# Interface substitutions in a minibinder against a bacterial YdhG-like protein

The target is a bacterial YdhG-like domain-containing protein.

Target sequence: MAKAPKSPAAKPALLSGGNPQIAKGEGDAPVQAYIAAMPGWKSDVGRRLDALIASAVPGVRKAVKWNSPFYGVEDRNWFLSFHCFTKHIKVAFFRGALLHPLPPGGSKQKDVRYLDIHEDAPFDEAQIADWVKQASQLPGERL

Starting minibinder sequence: SAMEILEEIESTIDTIINSARNLREEVRKVRSKGSPSEQDIYELVFAGKYIISNIETLIDEIEDLLEELAQ

Structure prediction before any mutation:
């Protein structure tokens, strides 16, 4: 653990459903604060996701936006975020339709695909790392 | 159970409300600058994508409720 917060004196608020409310911020520190505040089994998943992403994409850019961790390359290439819901963590691949194999969760948004992670469900680290590597190499979406 | 799913639905609604409030604050910030940058617009588009993602989760939970009540 690169940095342990001293606190239990000021725990981050959780929205109903358990999503940590972490102030918007660039860099690793706000992402680690989010992960530490994730309830129960979700915090362990958050640590594993963060480690997989950092290993697959050296120098990955991190931020907390909209009370969710975001991972990207360069200023305009966010490729992944995740968010805590009551029974699952939803991972969004913003260019997921371009990944192989397709992430399983569909979206009405062009190119977006999801991976929903549930407690006690298989956590395929190799597949997730491969998706992350592919996503990081895609050109940024032109707005 | 149906009651557990209703609790999940309510908590997802809270997430949607919170994300909409956050987007409104970001829009206000950009308006106060007088001229939005390309990066400002990019961030607003991603805020919208985030809200849509939360709405899709809500739809999934409503469908779970329908399946639960059909049993």
């Amino acid at each position: 653990m690169a940095k342990a917060p001293k606190s239990p004196a000021a725990k981050p608020a959780l929205l109903s459903g358990g999503n940590p409310q972490i102030a918007k911020g660039e860099g690793d520190a706000p992402v680690q604060a989010y992960i530490a505040a994730m309830p129960g089994w979700k915090s362990d998943v958050g640590r594993r996701l963060d480690a997989l992403i950092a290993s697959a994409v050296p120098g990955v850019r991190k931020a907390v936006k909209w009370n969710s961790p975001f991972y990207g390359v360069e200023d305009r290439n966010w490729f992944l975020s995740f968010h805590c819901f009551t029974k699952h963590i939803k991972v969004a691949f913003f260019r997921g339709a371009l990944l192989h194999p397709l992430p399983p969760g569909g979206s009405k948004q062009k190119d977006v695909r999801y991976l929903d992670i549930h407690e006690d469900a298989p956590f395929d680290e190799a597949q997730i790392a491969d998706w992350v590597k592919q996503a990081s190499q895609l050109p940024g979406e032109r707005l | 159970s149906a009651m557990e799913i209703l609790e999940e639905i309510e908590s997802t609604i809270d997430t949607i409300i919170n994300s909409a409030r956050n987007l409104r604050e970001e829009v206000r910030k950009v308006r106060s600058k007088g001229s939005p940058s390309e990066q400002d617009i990019y961030e607003l588009v991603f805020a919208g994508k985030y809200i849509i993602s939360n709405i899709e989760t809500l739809i999934d939970e409503i469908e779970d409720l329908l399946e639960e009540l059909a049993q």

All structures and binding outcomes described here are computational predictions, and none has been measured.

## Helix contacts with the target's loops

The first trial combines N22Q in binder helix 1 with K49L in helix 2. Asn22 rests against target Trp66, while Lys49 lies along target Gln109 and forms a salt bridge with target Glu141. Predicted binding is essentially unchanged, and the starting design remains the incumbent, the best design so far. Gln22 still meets Trp66, and Leu49 keeps both the packing and a backbone hydrogen bond with Gln109, suggesting that the salt bridge is dispensable.

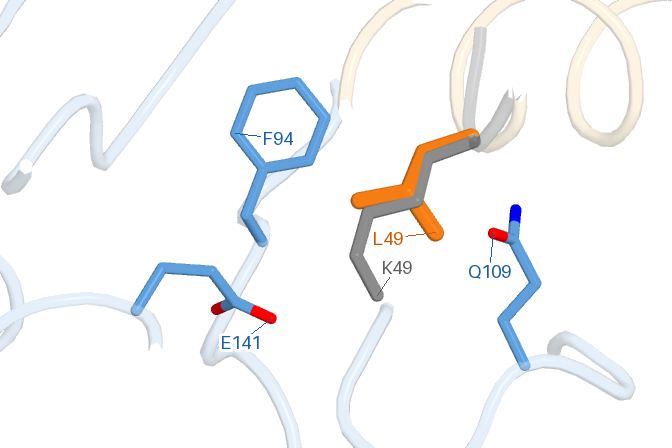
K49L near target Phe94, Gln109 and Glu141, with the old side chain gray, the new one orange and target residues blue. In every panel, a dashed line is a polar contact in that particular model; the description keeps to bonds found in a majority of the models.

The second trial pairs K49E with S11I, which replaces a helix 1 serine that contacts target Ser16 and hydrogen-bonds to target Thr86. The variant greatly underperforms in silico. It cannot be placed reliably on the target, so its contacts are unknown. Crowding at position 11 or repulsion between Glu49 and target Glu141 could each contribute.

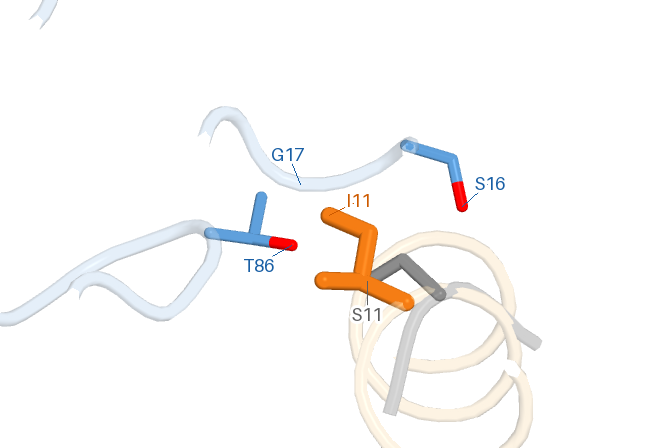
S11I laid onto the earlier design's pose, beside target Ser16, Gly17 and Thr86.

E38G removes a helix 2 glutamate that forms a salt bridge with target Arg76. The calculation has no clear preference, and the incumbent stands. Gly38 makes no persistent contact, so this ion pair probably contributes little.

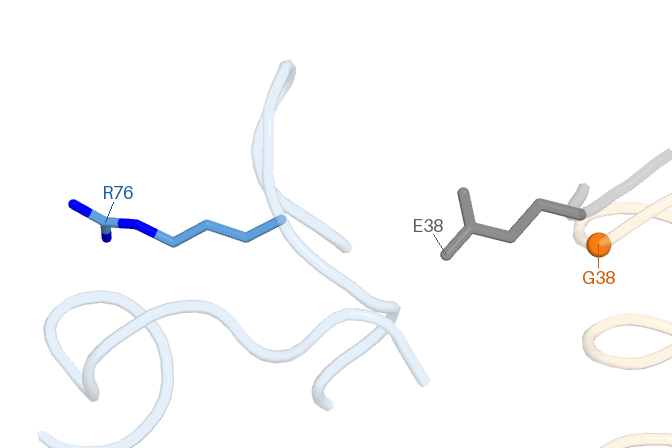
E38G beside target Arg76.

E38D keeps the charge facing target Arg76 but shortens the side chain. Again, predicted binding is about the same. Asp38 only grazes target Arg76 and Leu143, further evidence that the bridge is expendable.

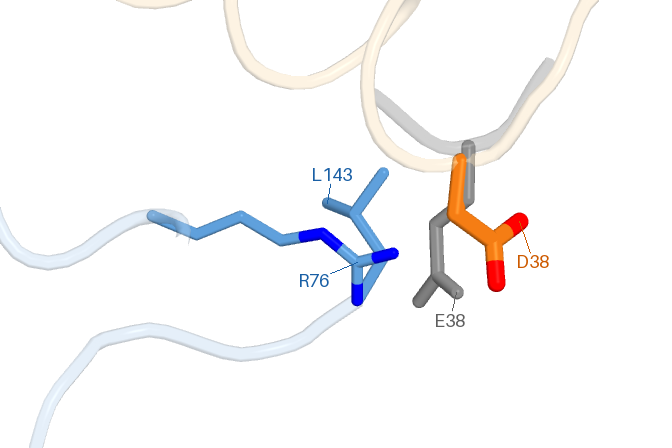
E38D with target Arg76 and Leu143.

S11F, made alone, puts an aromatic ring in place of the serine next to target Ser16 and Thr86. It is strongly disfavored by the calculation, and no dependable binding mode emerges. Together with S11I, this suggests that the site cannot accommodate bulk, needs the hydroxyl, or both.

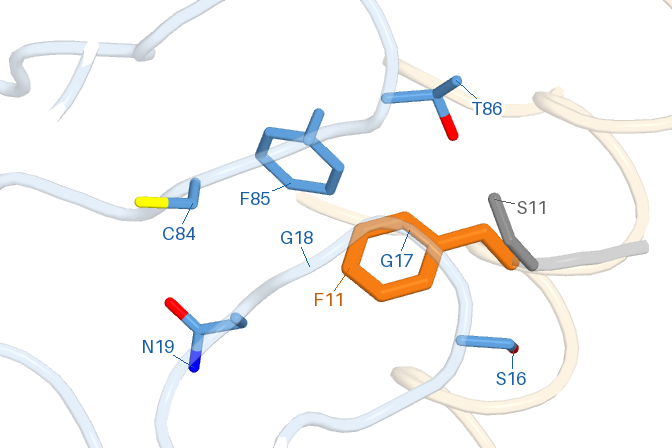
S11F laid onto the earlier design's pose, with target Ser16 to Asn19 and Cys84 to Thr86.

K29I replaces a helix 1 lysine that sits close to the like charge of target Lys24. Predicted binding is stronger, and the variant becomes the incumbent. Ile29 has no lasting target contact, so relief of repulsion is the likely reason. Binder Glu26 trades its salt bridge with Lys24 for a hydrogen bond to target Trp66, and binder Asn18 gains packing against target Leu15.

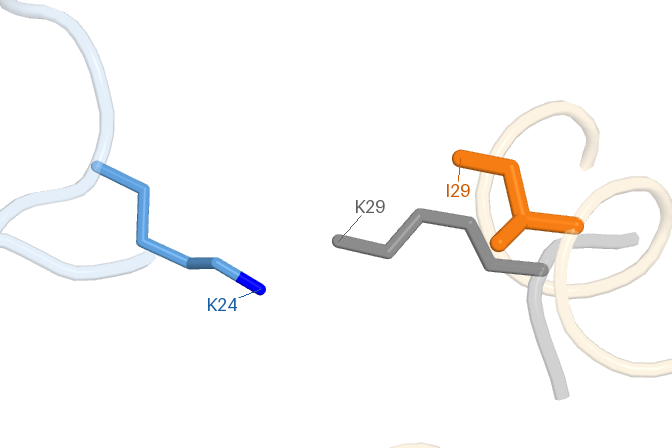
K29I beside target Lys24.

## Helix 2 across the target's strands and flanking loops

N54D and E56F are made together. Asn54 only brushes target Phe85, whereas Glu56 hydrogen-bonds to target Ser107, Tyr114 and the Lys108 backbone. In silico, the pair underperforms the incumbent by a wide margin. Asp54 remains at the edge of Phe85, and Phe56 leans on Lys108 without those hydrogen bonds. Losing the polar network is a plausible cause, although the new charge at position 54 may also matter.

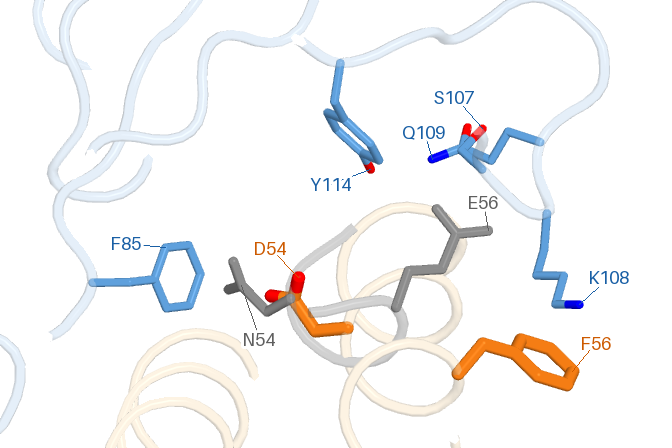
E56F and N54D with target Phe85, Ser107, Lys108, Gln109 and Tyr114.

The next trial neutralizes the same glutamate with E56Q and adds N18Y, at an asparagine that touches target Leu15 and hydrogen-bonds to target Gln21. Predicted binding is far weaker. The binder adopts a different pose, in which Tyr18 has no stable partner and Gln56 lies against target Arg142. The original polar contacts may help to set the orientation, but the two substitutions cannot be separated.

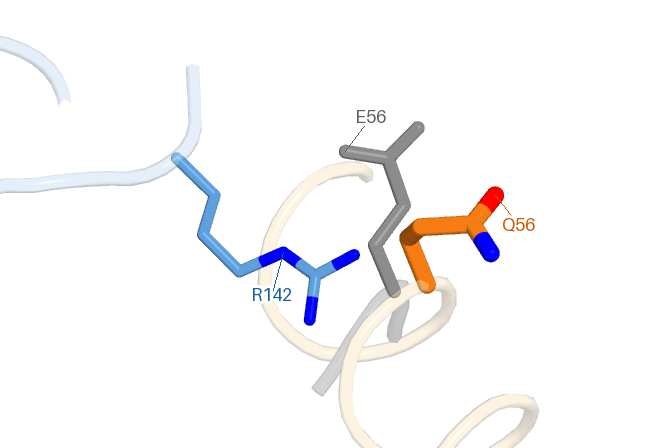
E56Q near target Arg142, with the old binder laid onto the new pose.

F46Y and K49G alter the middle of helix 2. Phe46 nestles among target Trp66, Phe70, Trp78 and Phe94, and Lys49 engages target Gln109 and Glu141. The calculation heavily disfavors the combination. In a changed pose, Tyr46 meets target Phe94, Gln109 and Leu143, while Gly49 hardly reaches the target. A hydroxyl may be costly to bury in the aromatic cluster, and glycine may destabilize the helix.

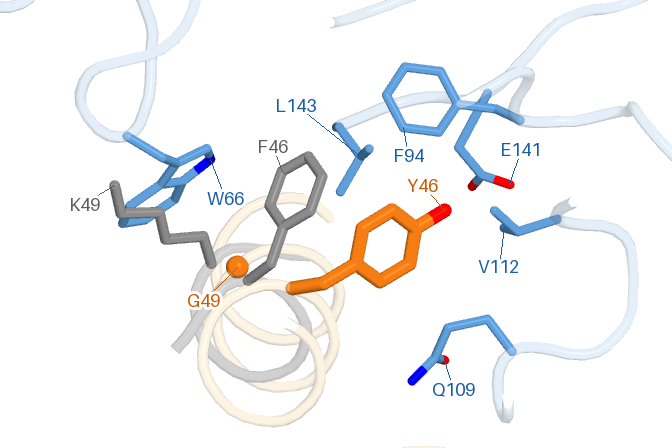
F46Y and K49G near target Trp66, Phe94, Gln109, Glu141 and Leu143, with the old binder laid onto the new pose.

Q39E places a charge on a helix 2 residue that has no consistent target contact. The variant underperforms in silico, even though Glu39 forms a salt bridge with target Arg76. The contacts do not explain the loss, although an added acid beside binder Glu38 and Glu43 could be unfavorable.

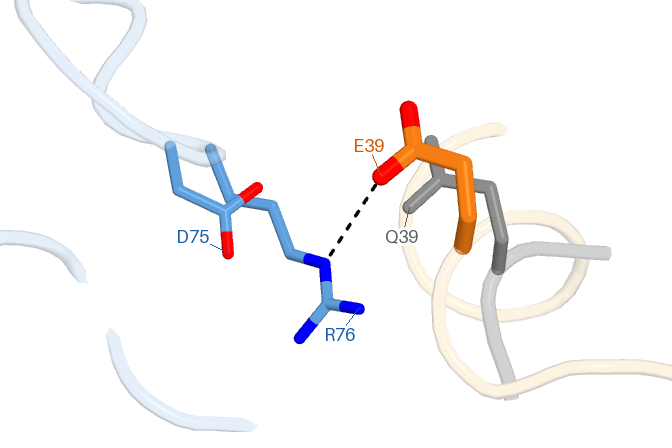
Q39E with target Asp75 and Arg76.

Farther along helix 2, T57D changes a threonine that sits against target Phe85 and Lys90. This substitution is favored by the calculation and joins K29I in the incumbent. Asp57 retains both contacts and adds a salt bridge with Lys90, which probably accounts for the gain. The pose also shifts: binder Gln39 and Tyr42 now hydrogen-bond to the backbone of target Arg142, while binder Glu8 loses its packing against target Thr86 and Lys87.

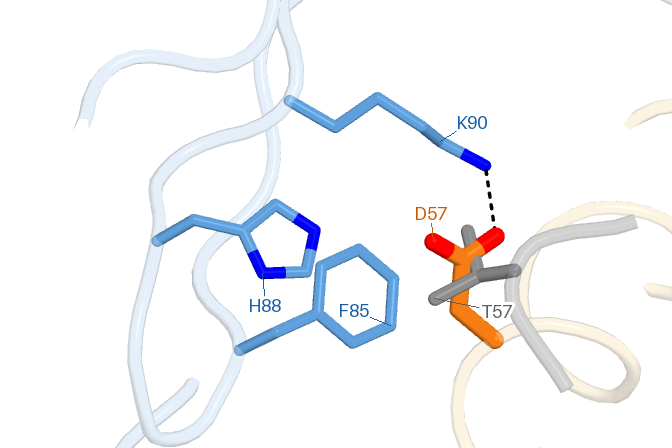
T57D with target Phe85, His88 and Lys90.

## The helix 1 face and the rim of the interface

T15E and N22L both lie on helix 1. Binder Thr15 touches target Leu15 and hydrogen-bonds to the backbone of target Ser16, while Asn22 only skims target Asn67. The variant outperforms the incumbent in silico, and both substitutions are carried forward. Glu15 keeps contact with Ser16 and hydrogen-bonds to target His83, and Leu22 settles against target Trp66. The longer polar side chain, the nonpolar contact with the indole ring, or both may be responsible.

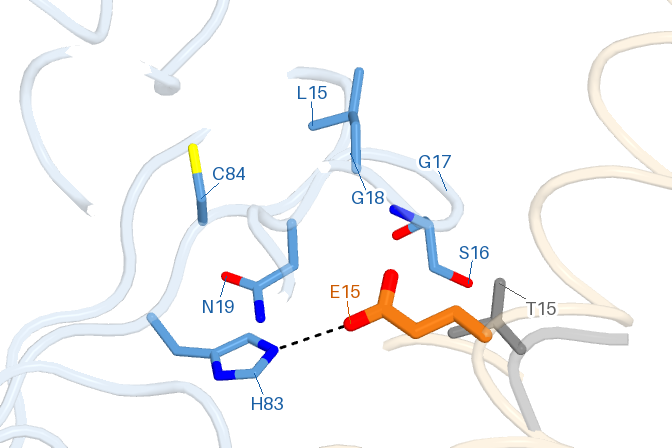
T15E with target Leu15 to Asn19, His83 and Cys84.

E56D shortens a glutamate that now lies against target Lys108 and forms a salt bridge with it. Predicted binding is weaker. Asp56 preserves both interactions, but the pose shifts, and binder Glu15 and Asn18 lose their contacts with target Ser16. Maintaining the bridge with a shorter side chain may pull the binder out of register.

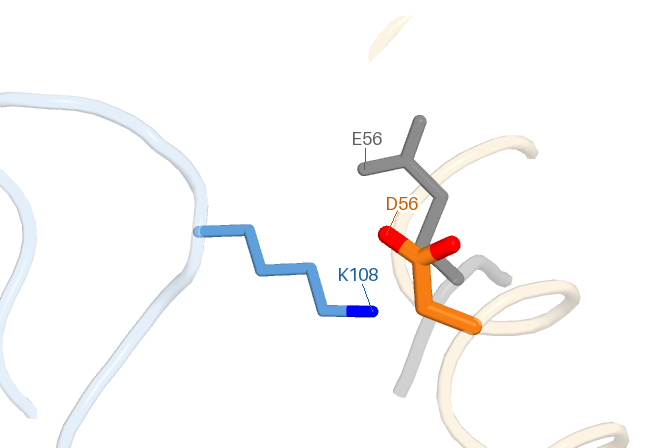
E56D beside target Lys108, with the old binder laid onto the new pose.

E68Y replaces a glutamate near the end of helix 2 that has no regular partner on the target. The calculation disfavors it. Tyr68 finds no partner either, yet the pose shifts and the same contacts with target Ser16 disappear. Nothing local explains this result, and the recurring shift is a reason to treat the explanation for E56D cautiously.

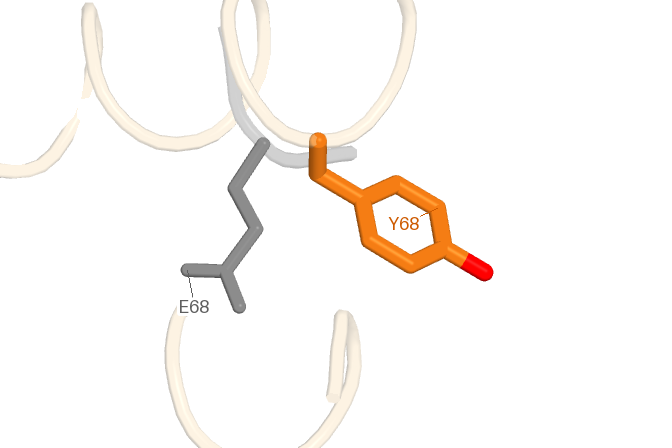
E68Y with the old binder laid onto the new pose and no target residue close enough to draw.

N18Q lengthens the helix 1 amide that now hydrogen-bonds to target Ser16. The variant is level with the incumbent in silico and is not retained. Gln18 gives up that bond and only lightly contacts target Gln21, so the bond alone appears to matter little.

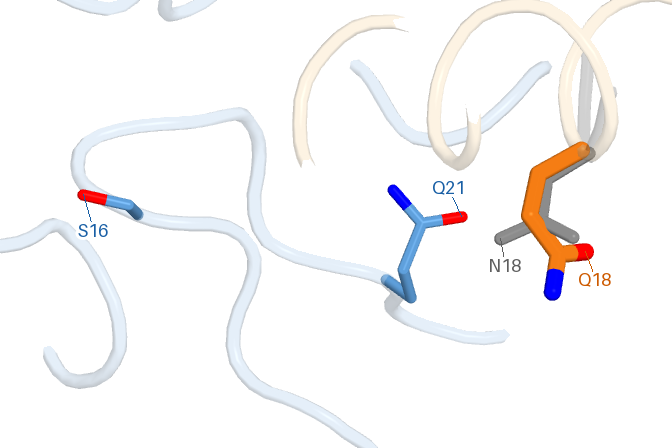
N18Q with target Ser16 and Gln21.

Q39V and K49I introduce β-branched residues into helix 2, where Gln39 hydrogen-bonds to the backbone of target Arg142 and Lys49 rests on target Gln109. Together they weaken predicted binding. Ile49 still meets Gln109, but Val39 loses the hydrogen bond and lies against target Arg76, whose salt bridge with binder Glu43 disappears. These polar losses could be the cause, as could the lower helix propensity of β-branched residues.

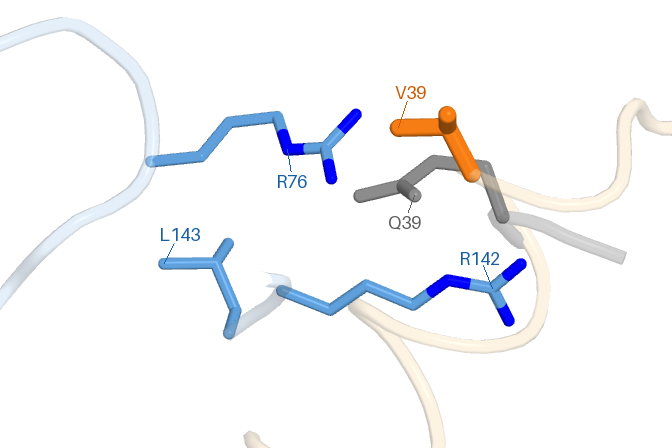
Q39V with target Arg76, Arg142 and Leu143.

E15N puts a shorter, neutral side chain in place of the glutamate that spans target Ser16 and His83. Predicted binding is much weaker. Asn15 still hydrogen-bonds to His83 but leaves Ser16, and in the shifted pose binder Glu26 and Gln39 lose their hydrogen bonds to target Trp66 and Arg142, respectively. A bond to His83 thus seems insufficient without glutamate's reach or charge.

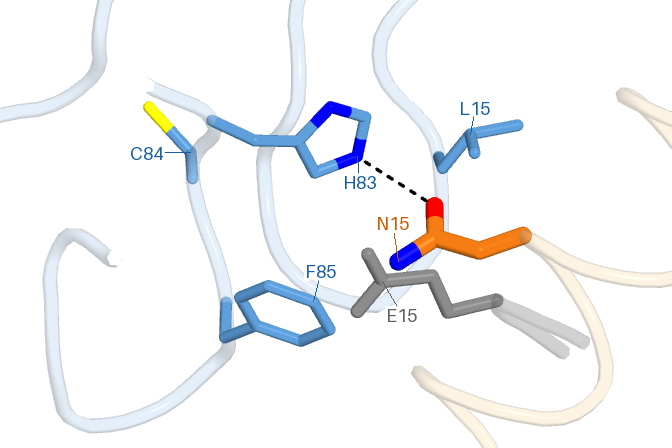
E15N near target Leu15, His83, Cys84 and Phe85, with the old binder laid onto the new pose.

E56R reverses the charge of the glutamate paired with target Lys108. The calculation finds little difference, and the incumbent is kept. Arg56 lies along Lys108 without a salt bridge, and binder Glu61 gains packing against target Thr86. Since aspartate keeps the bridge yet underperforms, a long, flexible side chain may matter more than charge in this pose.

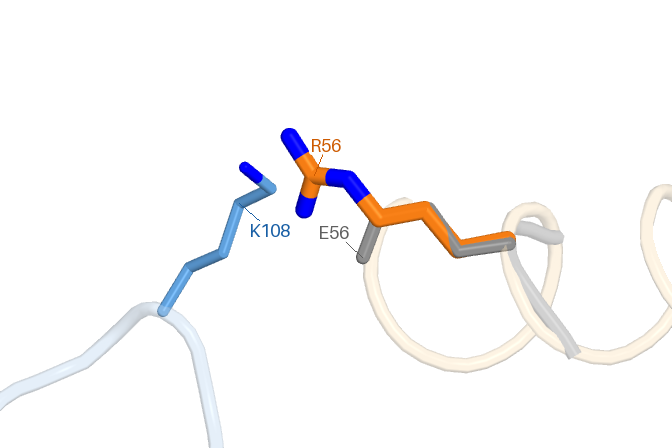
E56R beside target Lys108.

## What the target asks of a binder

The best design overall carries T15E, N22L, K29I and T57D. Its predicted binding is far stronger than that of the starting design, and its interface is modelled with confidence.

Final sequence: SAMEILEEIESTIDEIINSARLLREEVRIVRSKGSPSEQDIYELVFAGKYIISNIEDLIDEIEDLLEELAQ

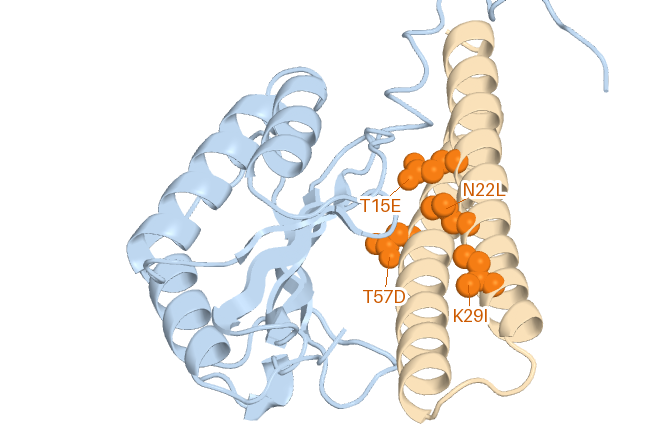
The final complex, with the target pale blue, the binder pale orange and the side chains changed by T15E, N22L, K29I and T57D as orange spheres.

The predictions favor an aromatic center surrounded by well-matched polar residues. Binder Phe46 and Tyr50 lie against target Trp66, Phe70 and Phe94, and Tyr50 hydrogen-bonds to target Ser68 and Ser81, although neither binder position is tested alone. Binder Leu22, Ala47 and Ile51 add nonpolar surface around Trp66. Outside this center, the calculation favors a small polar residue at binder position 11, glutamate at 15 reaching target His83, aspartate at 57 facing target Lys90, and an uncharged residue at 29 near target Lys24. Glutamine at 39 and a long polar side chain at 56 also suit the final pose.

The predictions argue against bulky hydrophobic residues at binder position 11, asparagine at 15, glutamate at 39, aspartate at 56 and tyrosine at 68, and against combining tyrosine at 46 with glycine at 49. Salt bridges are best judged individually: the one to target Lys90 accompanies a predicted gain, whereas those from binder positions 38, 49 and 56 can each be lost with little computed effect.